Client: The target is Inclusion body protein, from Burkholderia: MKVDPNSINLEKAAQSIQILAVIDTNYIKRSHPNPSLNAQNPTSIPSTALFMLNGHAPGVSSSEGNGNLGLKLNVGDKVSLMGTSLADNSGDAALIYHVQQYSGAQVFAPFTAVTIEQAGAASAAETPDLIATSAQSQVFQAFESVAKSAGSEYLATSFALYTRSQNRKSLFGYFFWVWQAAAA

The starting nanobody, numbered sequentially along its chain, is: QVQLVESGGGLVQAGGSLRLSCAASGFTVSDNNVGWYRQAPGKQRELVAAILFFGGTEYADFVKGRFTISRGNAKNTVYLQMNSLSVEDTAVYYCATTENFLFFRKDIDYWGQGTQVTVSS

The two are predicted to dock like this:
């Protein structure tokens, strides 16, 4: 049986993998009531404090469902990471501000922040026929990189946690977690 | 109060093995980054190995494959198994930890007293 060289090689180029981190802010506040207020020295949290998901793509696999994604991808693949709270930042807000190497091989180029403004990304419509006319722009932030080298890397992802009380946003603290990705 | 107490050093012939122990108190080793460092006479302290709060490990390039870091959570102790020792491994070995989890190689807050390892040819 011969391996199809096109099936091996065609999935390596031009892929962009979306990753979402959903942060359990209530759990974090209960388990870490006195976190760091210094963005350059955030408080570590365990992988059980959040949920990571990635989009499906050829040759990509992962261990979804907690904060250690265990992402396996191909050299040349691009990644885009967004973070939010369980209520999609509508109450507590989790705002990622760094993604950086923690340990391991240097698989990824430095992550860069990208601001995305998307028309029609939010709506207050109660019926489908009103969605387009009630849609509003929304601003998103993603952290993007490309897998430049084979190997396994641990990435520290830092975020600010803001609480909301009586329509006022206040900083609760700074946190980070570590997740793994490997490229072949 | 954080304390780190190293043991297990001594004199060993080249090619031999030693196991270092770092007994910790005042914090839980399984929830923290703990590293082994060494300092040869006239040299700066250098990282040998680290075991990280999430369970990962890291080794300096010069020790890869010969040394293994591990922890015994019931005894709150971190170990360094050193195999295939050479005279270049002669140094005082220190256990260390930091409250700066993000930059665990920098800003070491706590050091043990050190244990001498001497490798004879």
């Amino acid at each position: 049986m011969k391996v199809d060289p096109n099936s091996i090689n065609l999935e390596k180029a031009a892929q962009s993998i979306q990753i979402l981190a959903v942060i359990d802010t209530n759990y974090i506040k209960r388990s870490h009531p006195n976190p760091s207020l210094n963005a350059q020295n955030p408080t570590s949290i365990p992988s059980t404090a959040l949920f990571m998901l990635n989009g499906h793509a050829p040759g990509v696999s992962s261990s979804e469902g907690n904060g250690n994604l265990g992402l396996k991808l191909n050299v040349g693949d691009k990644v885009s990471l967004m973070g939010t709270s369980l209520a999609d930042n509508s109450g507590d807000a989790a705002l990622i501000y760094h993604v950086q190497q923690y340990s391991g091989a240097q698989v990824f180029a430095p992550f860069t922040a990208v601001t995305i403004e998307q028309a029609g990304a939010a709506s207050a419509a109660e019926t489908p026929d009103l969605i387009a006319t009630s849609a509003q722009s929304q601003v998103f932030q993603a952290f993007e990189s490309v897998a430049k080298s084979a190997g396994s890397e641990y990435l520290a992802t830092s975020f600010a946690l803001y609480t909301r009380s009586q329509n006022r946003k206040s900083l609760f603290g700074y946190f980070f977690w570590v997740w793994q990705a490997a490229a072949a | 109060q954080v304390q780190l107490v190293e043991s297990g050093g001594g004199l060993v012939q080249a090619g031999g093995s030693l196991r270092l122990s770092c007994a910790a108190s005042g914090f839980t080793v399984s929830d923290n980054n703990v590293g082994w460092y060494r300092q040869a006479p006239g040299k700066q302290r250098e990282l040998v190995a680290a075991i990280l709060f999430f369970g990962g490990t890291e080794y300096a390039d010069f020790v890869k494959g010969r040394f293994t870091i591990s922890r015994g959570n019931a005894k709150n102790t971190v170990y360094l198994q050193m195999n295939s020792l050479s005279v270049e491994d002669t140094a005082v070995y220190y256990c260390a930890t930091t409250e700066n989890f993000l930059f665990f190689r920098k800003d070491i807050d706590y050091w043990g007293q050190g244990t001498q390892v001497t490798v004879s040819s």

Consultant: All the structures and outcomes here are computed from models of the binding interface, not measured.

Client: Does L102→M, in the binder's CDR3, compromise binding relative to the start?

Consultant: No, it's a predicted improvement, and this candidate becomes the current lead. Leucine rests against the target's P42, Q100 and F176. Methionine keeps P42 and F176 but exchanges Q100 for A156, so its longer, flexible side chain may fit this nonpolar patch better.

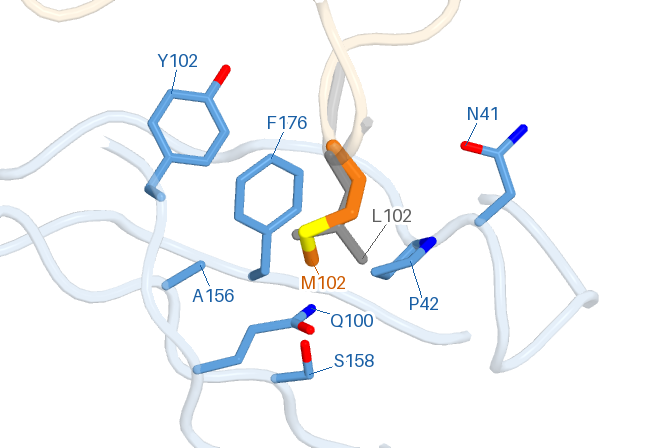
Binder L102→M, with the old side chain gray, the new one orange, and target residues including P42, Q100, A156 and F176 blue. These views use one predicted model apiece and draw its polar contacts as dashes; some don't hold up in repeat predictions, and the text doesn't count them.

Client: Is the M102→R variant a weaker or stronger partner for the target?

Consultant: Far weaker, the prediction suggests, so methionine stays. The arginine candidate has no reliable bound position. A likely reason is that burying a charge against the target's P42, A156 and F176 is costly.

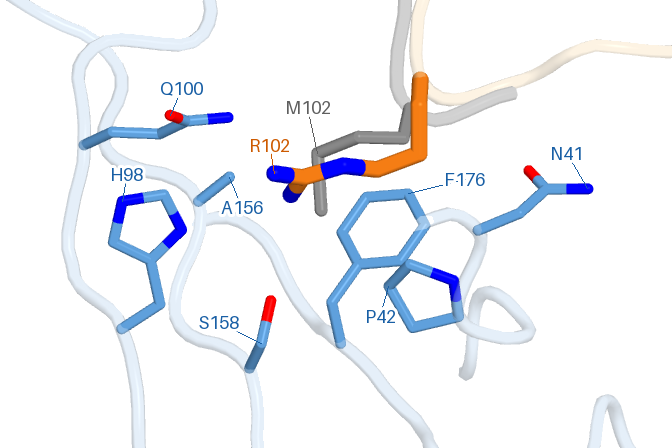
Binder M102→R, with target P42, A156 and F176.

Client: What happens to binding if we go with N33→T in CDR1 and F101→N in CDR3?

Consultant: Predicted binding gets much weaker, and the pair is dropped. In the current lead, N33 hydrogen-bonds to target Y102, while F101 touches target S44 and F176 and bonds to Y102 through its backbone. The candidate cannot be placed with confidence, and this result doesn't separate the two mutations.

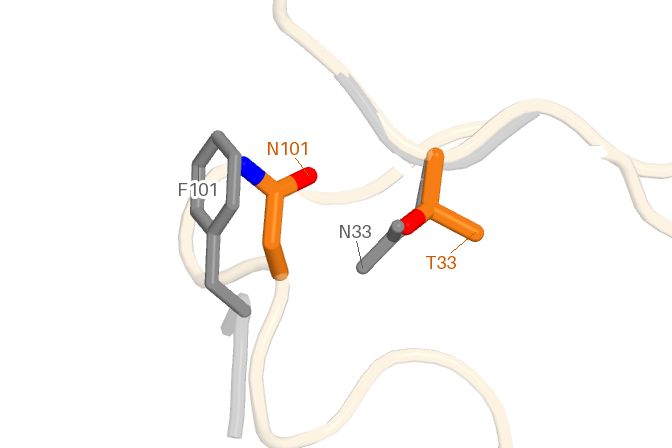
Binder N33→T and F101→N, with the old binder laid onto the new pose.

Client: Does F53→M, in CDR2, compromise binding relative to the current lead?

Consultant: Yes, it severely compromises predicted binding, so F53 stays. The ring lies against the target's S44, F176 and V178, and no dependable pose emerges with methionine. Both side chains are hydrophobic, which suggests that the ring's broad, rigid shape matters too.

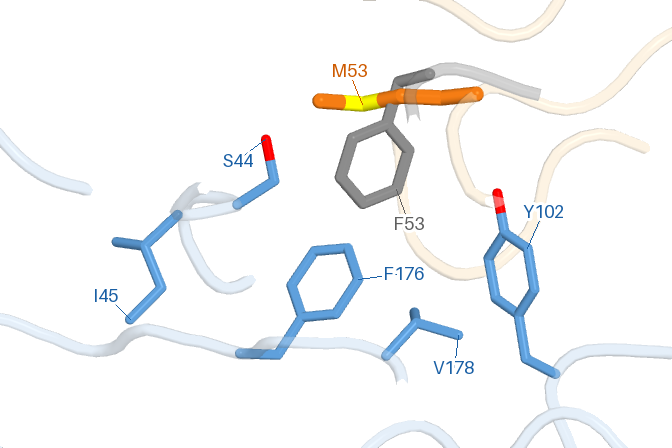
Binder F53→M, with target S44, F176 and V178.

Client: Is the candidate with F101→N alone a weaker or stronger partner?

Consultant: Stronger, it appears from the model, and it becomes the current lead. Asparagine gives up target F176, keeps the backbone hydrogen bond to target Y102, and hydrogen-bonds to target S44, a polar residue the ring only leaned on. Elsewhere, binder E58 gains a hydrogen bond to target S103, and binder N100 gains one to target N41. The earlier pair's loss therefore points to N33→T, alone or in combination.

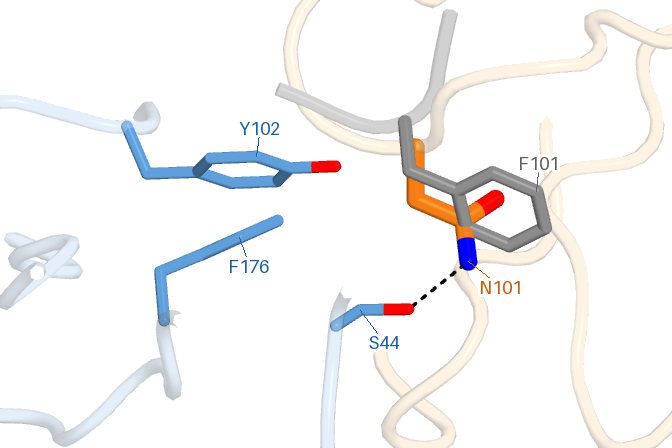
Binder F101→N, with target S44, Y102 and F176.

Client: What happens if we go with N101→G and M102→G in CDR3?

Consultant: Modelled binding gets far weaker, and neither is kept. Glycine has no side chain to bond with target S44 or cover target P42, A156 and F176, and it may also loosen the loop. With no trustworthy pose, those explanations remain inferences.

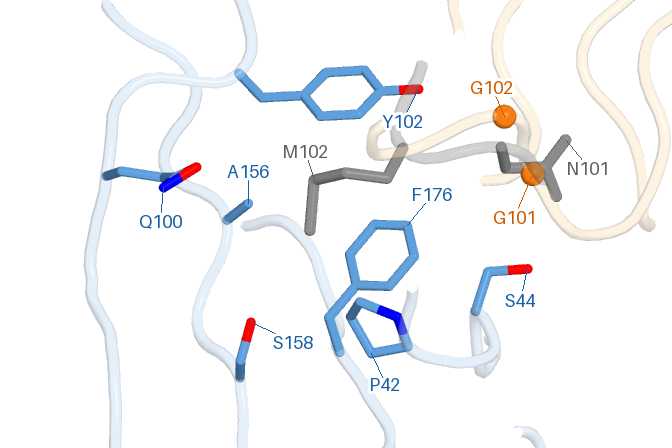
Binder N101→G and M102→G, with target P42, S44, A156 and F176.

Client: Does F53→S compromise binding?

Consultant: Yes, the predicted loss is large, and the current lead stands. Where this candidate would sit is uncertain. Small, polar serine probably cannot replace the ring's nonpolar surface against target F176 and V178.

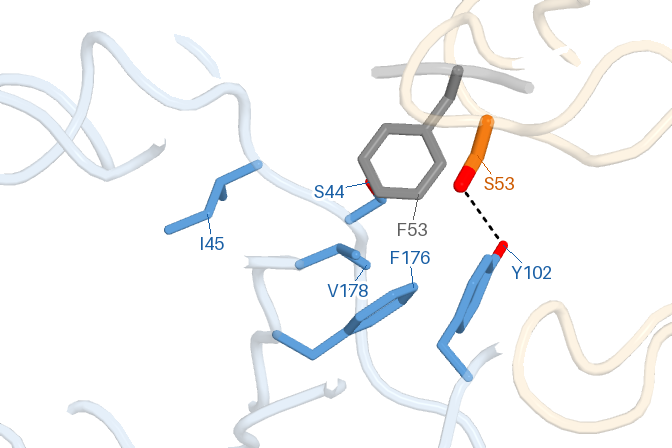
Binder F53→S, with target S44, F176 and V178.

Client: Is the variant with L52→F in CDR2 and F103→W in CDR3 a weaker or stronger partner?

Consultant: Stronger, by the prediction, and both mutations join the current lead. Binder L52 only grazes target Y102, whereas phenylalanine settles against target Y102 and S103. At binder position 103, tryptophan lies against target N41, as phenylalanine does. The larger side chains may fill the interface more fully, but neither can take the credit alone.

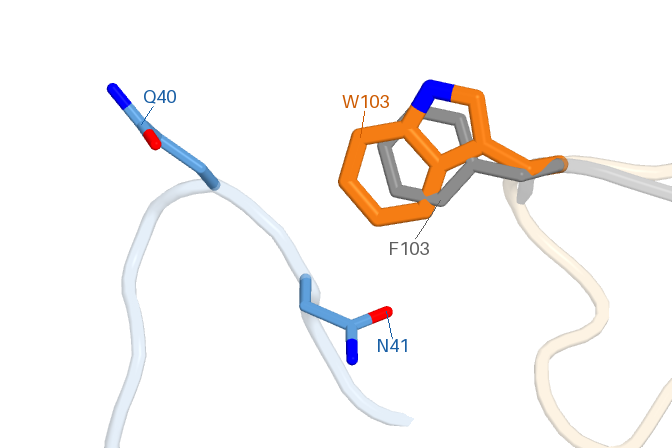
Binder F103→W, with target Q40 and N41.

Client: What happens to binding with F53→V?

Consultant: It's predicted to get much weaker, so F53 remains. Valine keeps target S44 but loses F176 and V178, presumably because it is too short. Binder N101 also loses its hydrogen bond and packing with S44. Binder N100 gains a hydrogen bond to the backbone of target Q40, and binder W103 meets target Q100, but these apparently don't compensate.

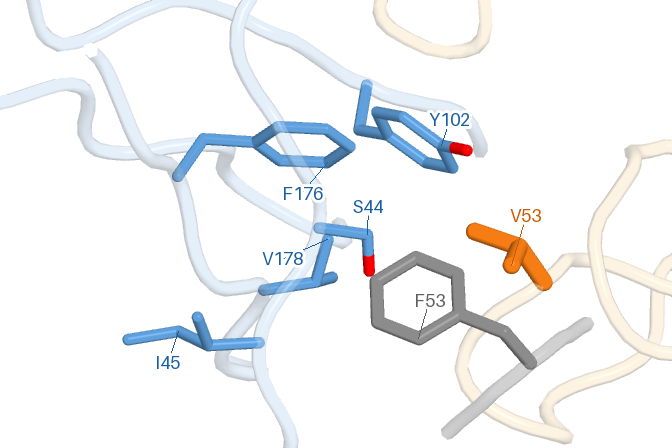
Binder F53→V, with target S44, F176 and V178.

Client: Do M102→R and W103→Y together compromise binding relative to the current lead?

Consultant: Yes, computed binding falls sharply, and both are set aside. No convincing complex emerges. Arginine again replaces the methionine on the target's nonpolar patch, while tyrosine offers target N41 a smaller ring. Given its earlier result, arginine could account for the loss, leaving tyrosine's effect unknown.

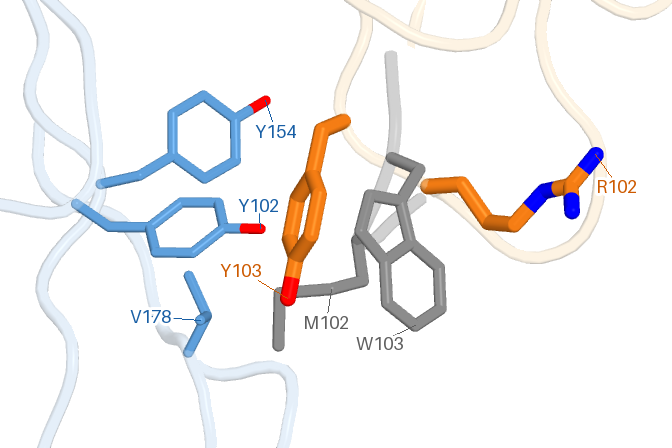
Binder M102→R and W103→Y, with the old binder laid onto the new pose beside target Y102, Y154 and V178.

Client: Is the candidate with F54→L in CDR2 and N100→R in CDR3 a weaker or stronger partner?

Consultant: Much weaker in the model, so neither carries forward. In the current lead, F54 nestles against target Y102, Y154 and V178, and N100 touches and hydrogen-bonds to target N41. Losing the ring or introducing a long, charged side chain could each disturb that fit, but the new pose is too uncertain to say which.

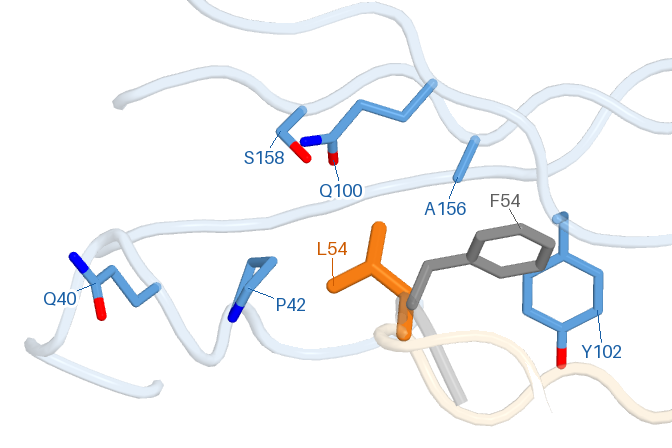
Binder F54→L, with the old binder laid onto the new pose near target P42, Q100 and Y102.

Client: What happens if we go with F104→W in CDR3?

Consultant: Nothing really; predicted binding is roughly unchanged, and F104 stays. Phenylalanine has no consistent target contact in the current lead, while tryptophan rests on target Y102 and hydrogen-bonds to its backbone. The contacts don't explain why this brings no gain.

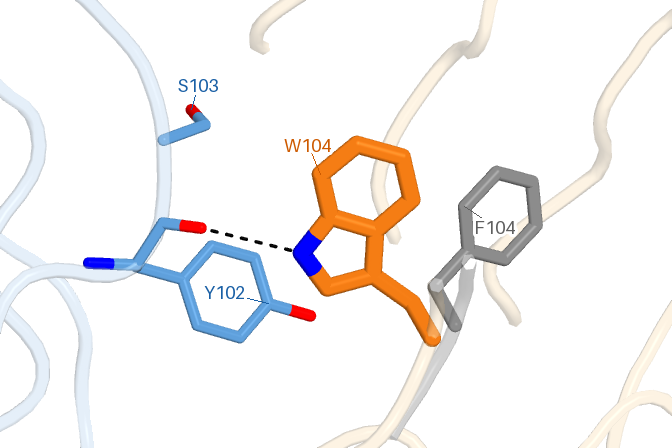
Binder F104→W, with target Y102 and S103.

Client: Do F54→N and T57→L, both in CDR2, compromise binding?

Consultant: Yes, heavily, according to the prediction, so neither is adopted. Asparagine replaces the ring's packing against target Y102, Y154 and V178 with a hydrogen bond to the V178 backbone. Binder position 57 goes from brushing Y154 to bonding with it through the leucine's backbone. The new bonds probably cannot repay the lost aromatic packing, though the mutations aren't separated.

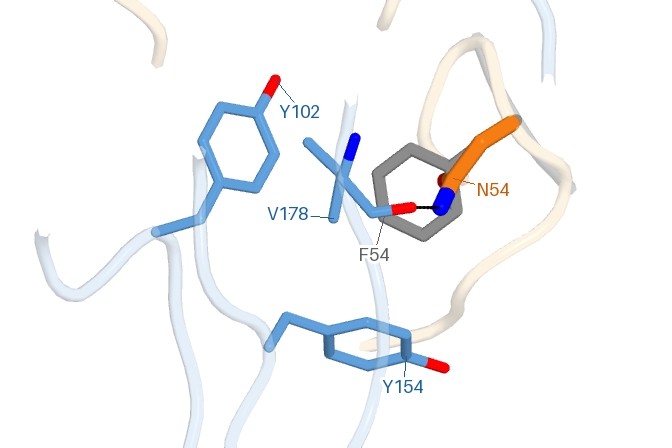
Binder F54→N, with target Y102, Y154 and V178.

Client: Is the N101→F variant a weaker or stronger partner than the current lead?

Consultant: Weaker, it appears from the prediction, so N101 stays. Phenylalanine touches target S44 and F176 and keeps the backbone bond to target Y102, but the hydrogen bond to S44 disappears. Binder N100 also stops packing against target N41. This agrees with the opposite swap and suggests that a small polar side chain suits the spot.

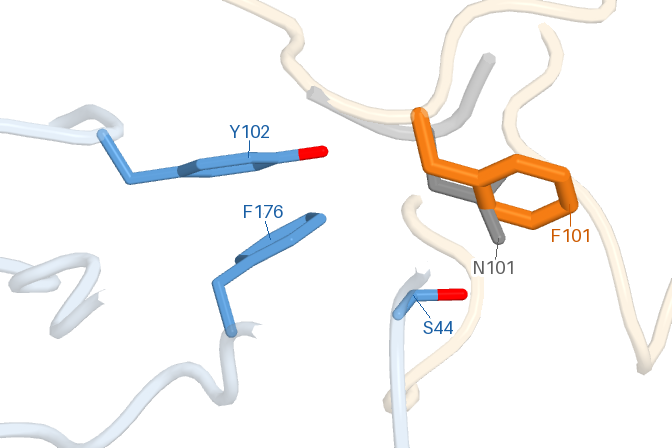
Binder N101→F, with target S44, Y102 and F176.

Client: What happens to binding with N100→S in CDR3?

Consultant: It's about the same in the model, and the current lead keeps N100. Serine loses the packing against target N41 but preserves the hydrogen bond, which may be enough here.

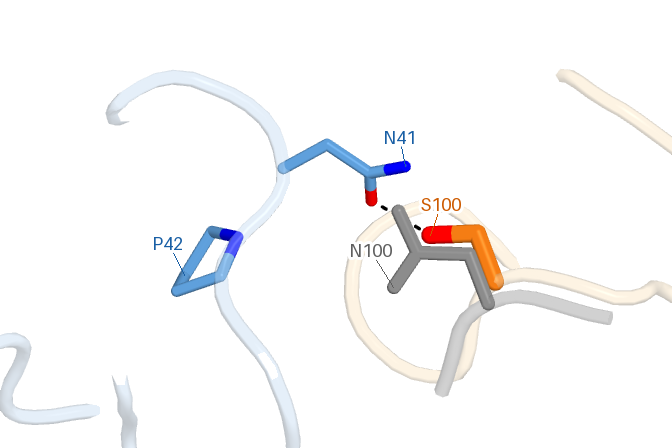
Binder N100→S, with target N41 and P42.

Client: Do F54→L and N101→D compromise binding?

Consultant: Yes, binding is expected to be far weaker, and the current lead is unchanged. The candidate has no credible placement. Leucine removes the ring from target Y102, Y154 and V178, and aspartate brings a negative charge to the position facing target S44. Either could contribute; F54→L features in another large loss, but never appears alone.

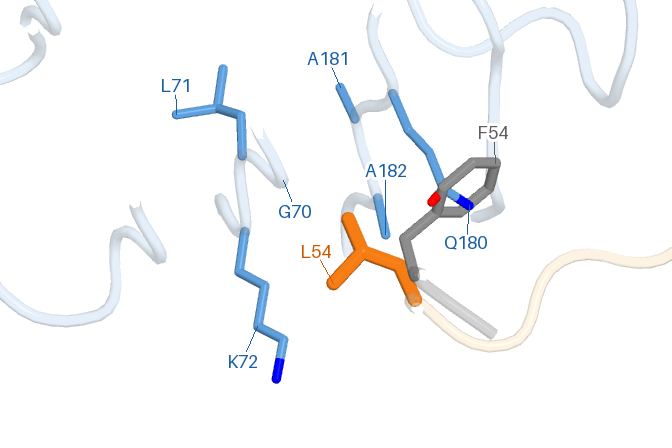
Binder F54→L, with the old binder laid onto the new pose near target L71, K72 and Q180.

Client: Which design comes out best overall?

Consultant: The one carrying L52→F, F101→N, L102→M and F103→W. It is predicted to bind far better than the start, with moderate confidence in its modelled interface.

Its sequence is: QVQLVESGGGLVQAGGSLRLSCAASGFTVSDNNVGWYRQAPGKQRELVAAIFFFGGTEYADFVKGRFTISRGNAKNTVYLQMNSLSVEDTAVYYCATTENNMWFRKDIDYWGQGTQVTVSS

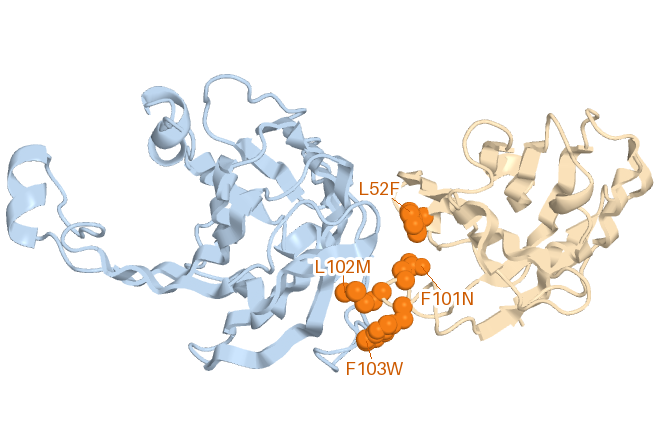
The whole final complex, with the target pale blue, the binder pale orange, and side chains that differ from the start as orange spheres.

Client: What does this target want from a binder?

Consultant: The predictions favor aromatic CDR2 side chains against the target's strands, with F53 on target F176 and V178, and F54 on target Y102, Y154 and V178. The case for F53 is firmer, since F54 only changes alongside other mutations. In CDR3, they favor flexible, nonpolar methionine at 102, against target P42, A156 and F176. Binder F52 and W103 help as a pair.

Toward the target's loop residues, they favor small hydrogen-bonding side chains: asparagine at binder 101 for target S44, and asparagine or serine at binder 100 for target N41. The best design also has hydrogen bonds from binder N33 and the N101 backbone to target Y102, and from binder E58 to target S103.

On the binder, they argue against methionine, serine or valine at 53, arginine at 102, phenylalanine at 101, and glycines at 101 and 102 together, and more tentatively against replacing N33 or F54. Extra contacts alone need not improve predicted binding, and new hydrogen bonds appear to be a poor trade for the aromatic packing of CDR2.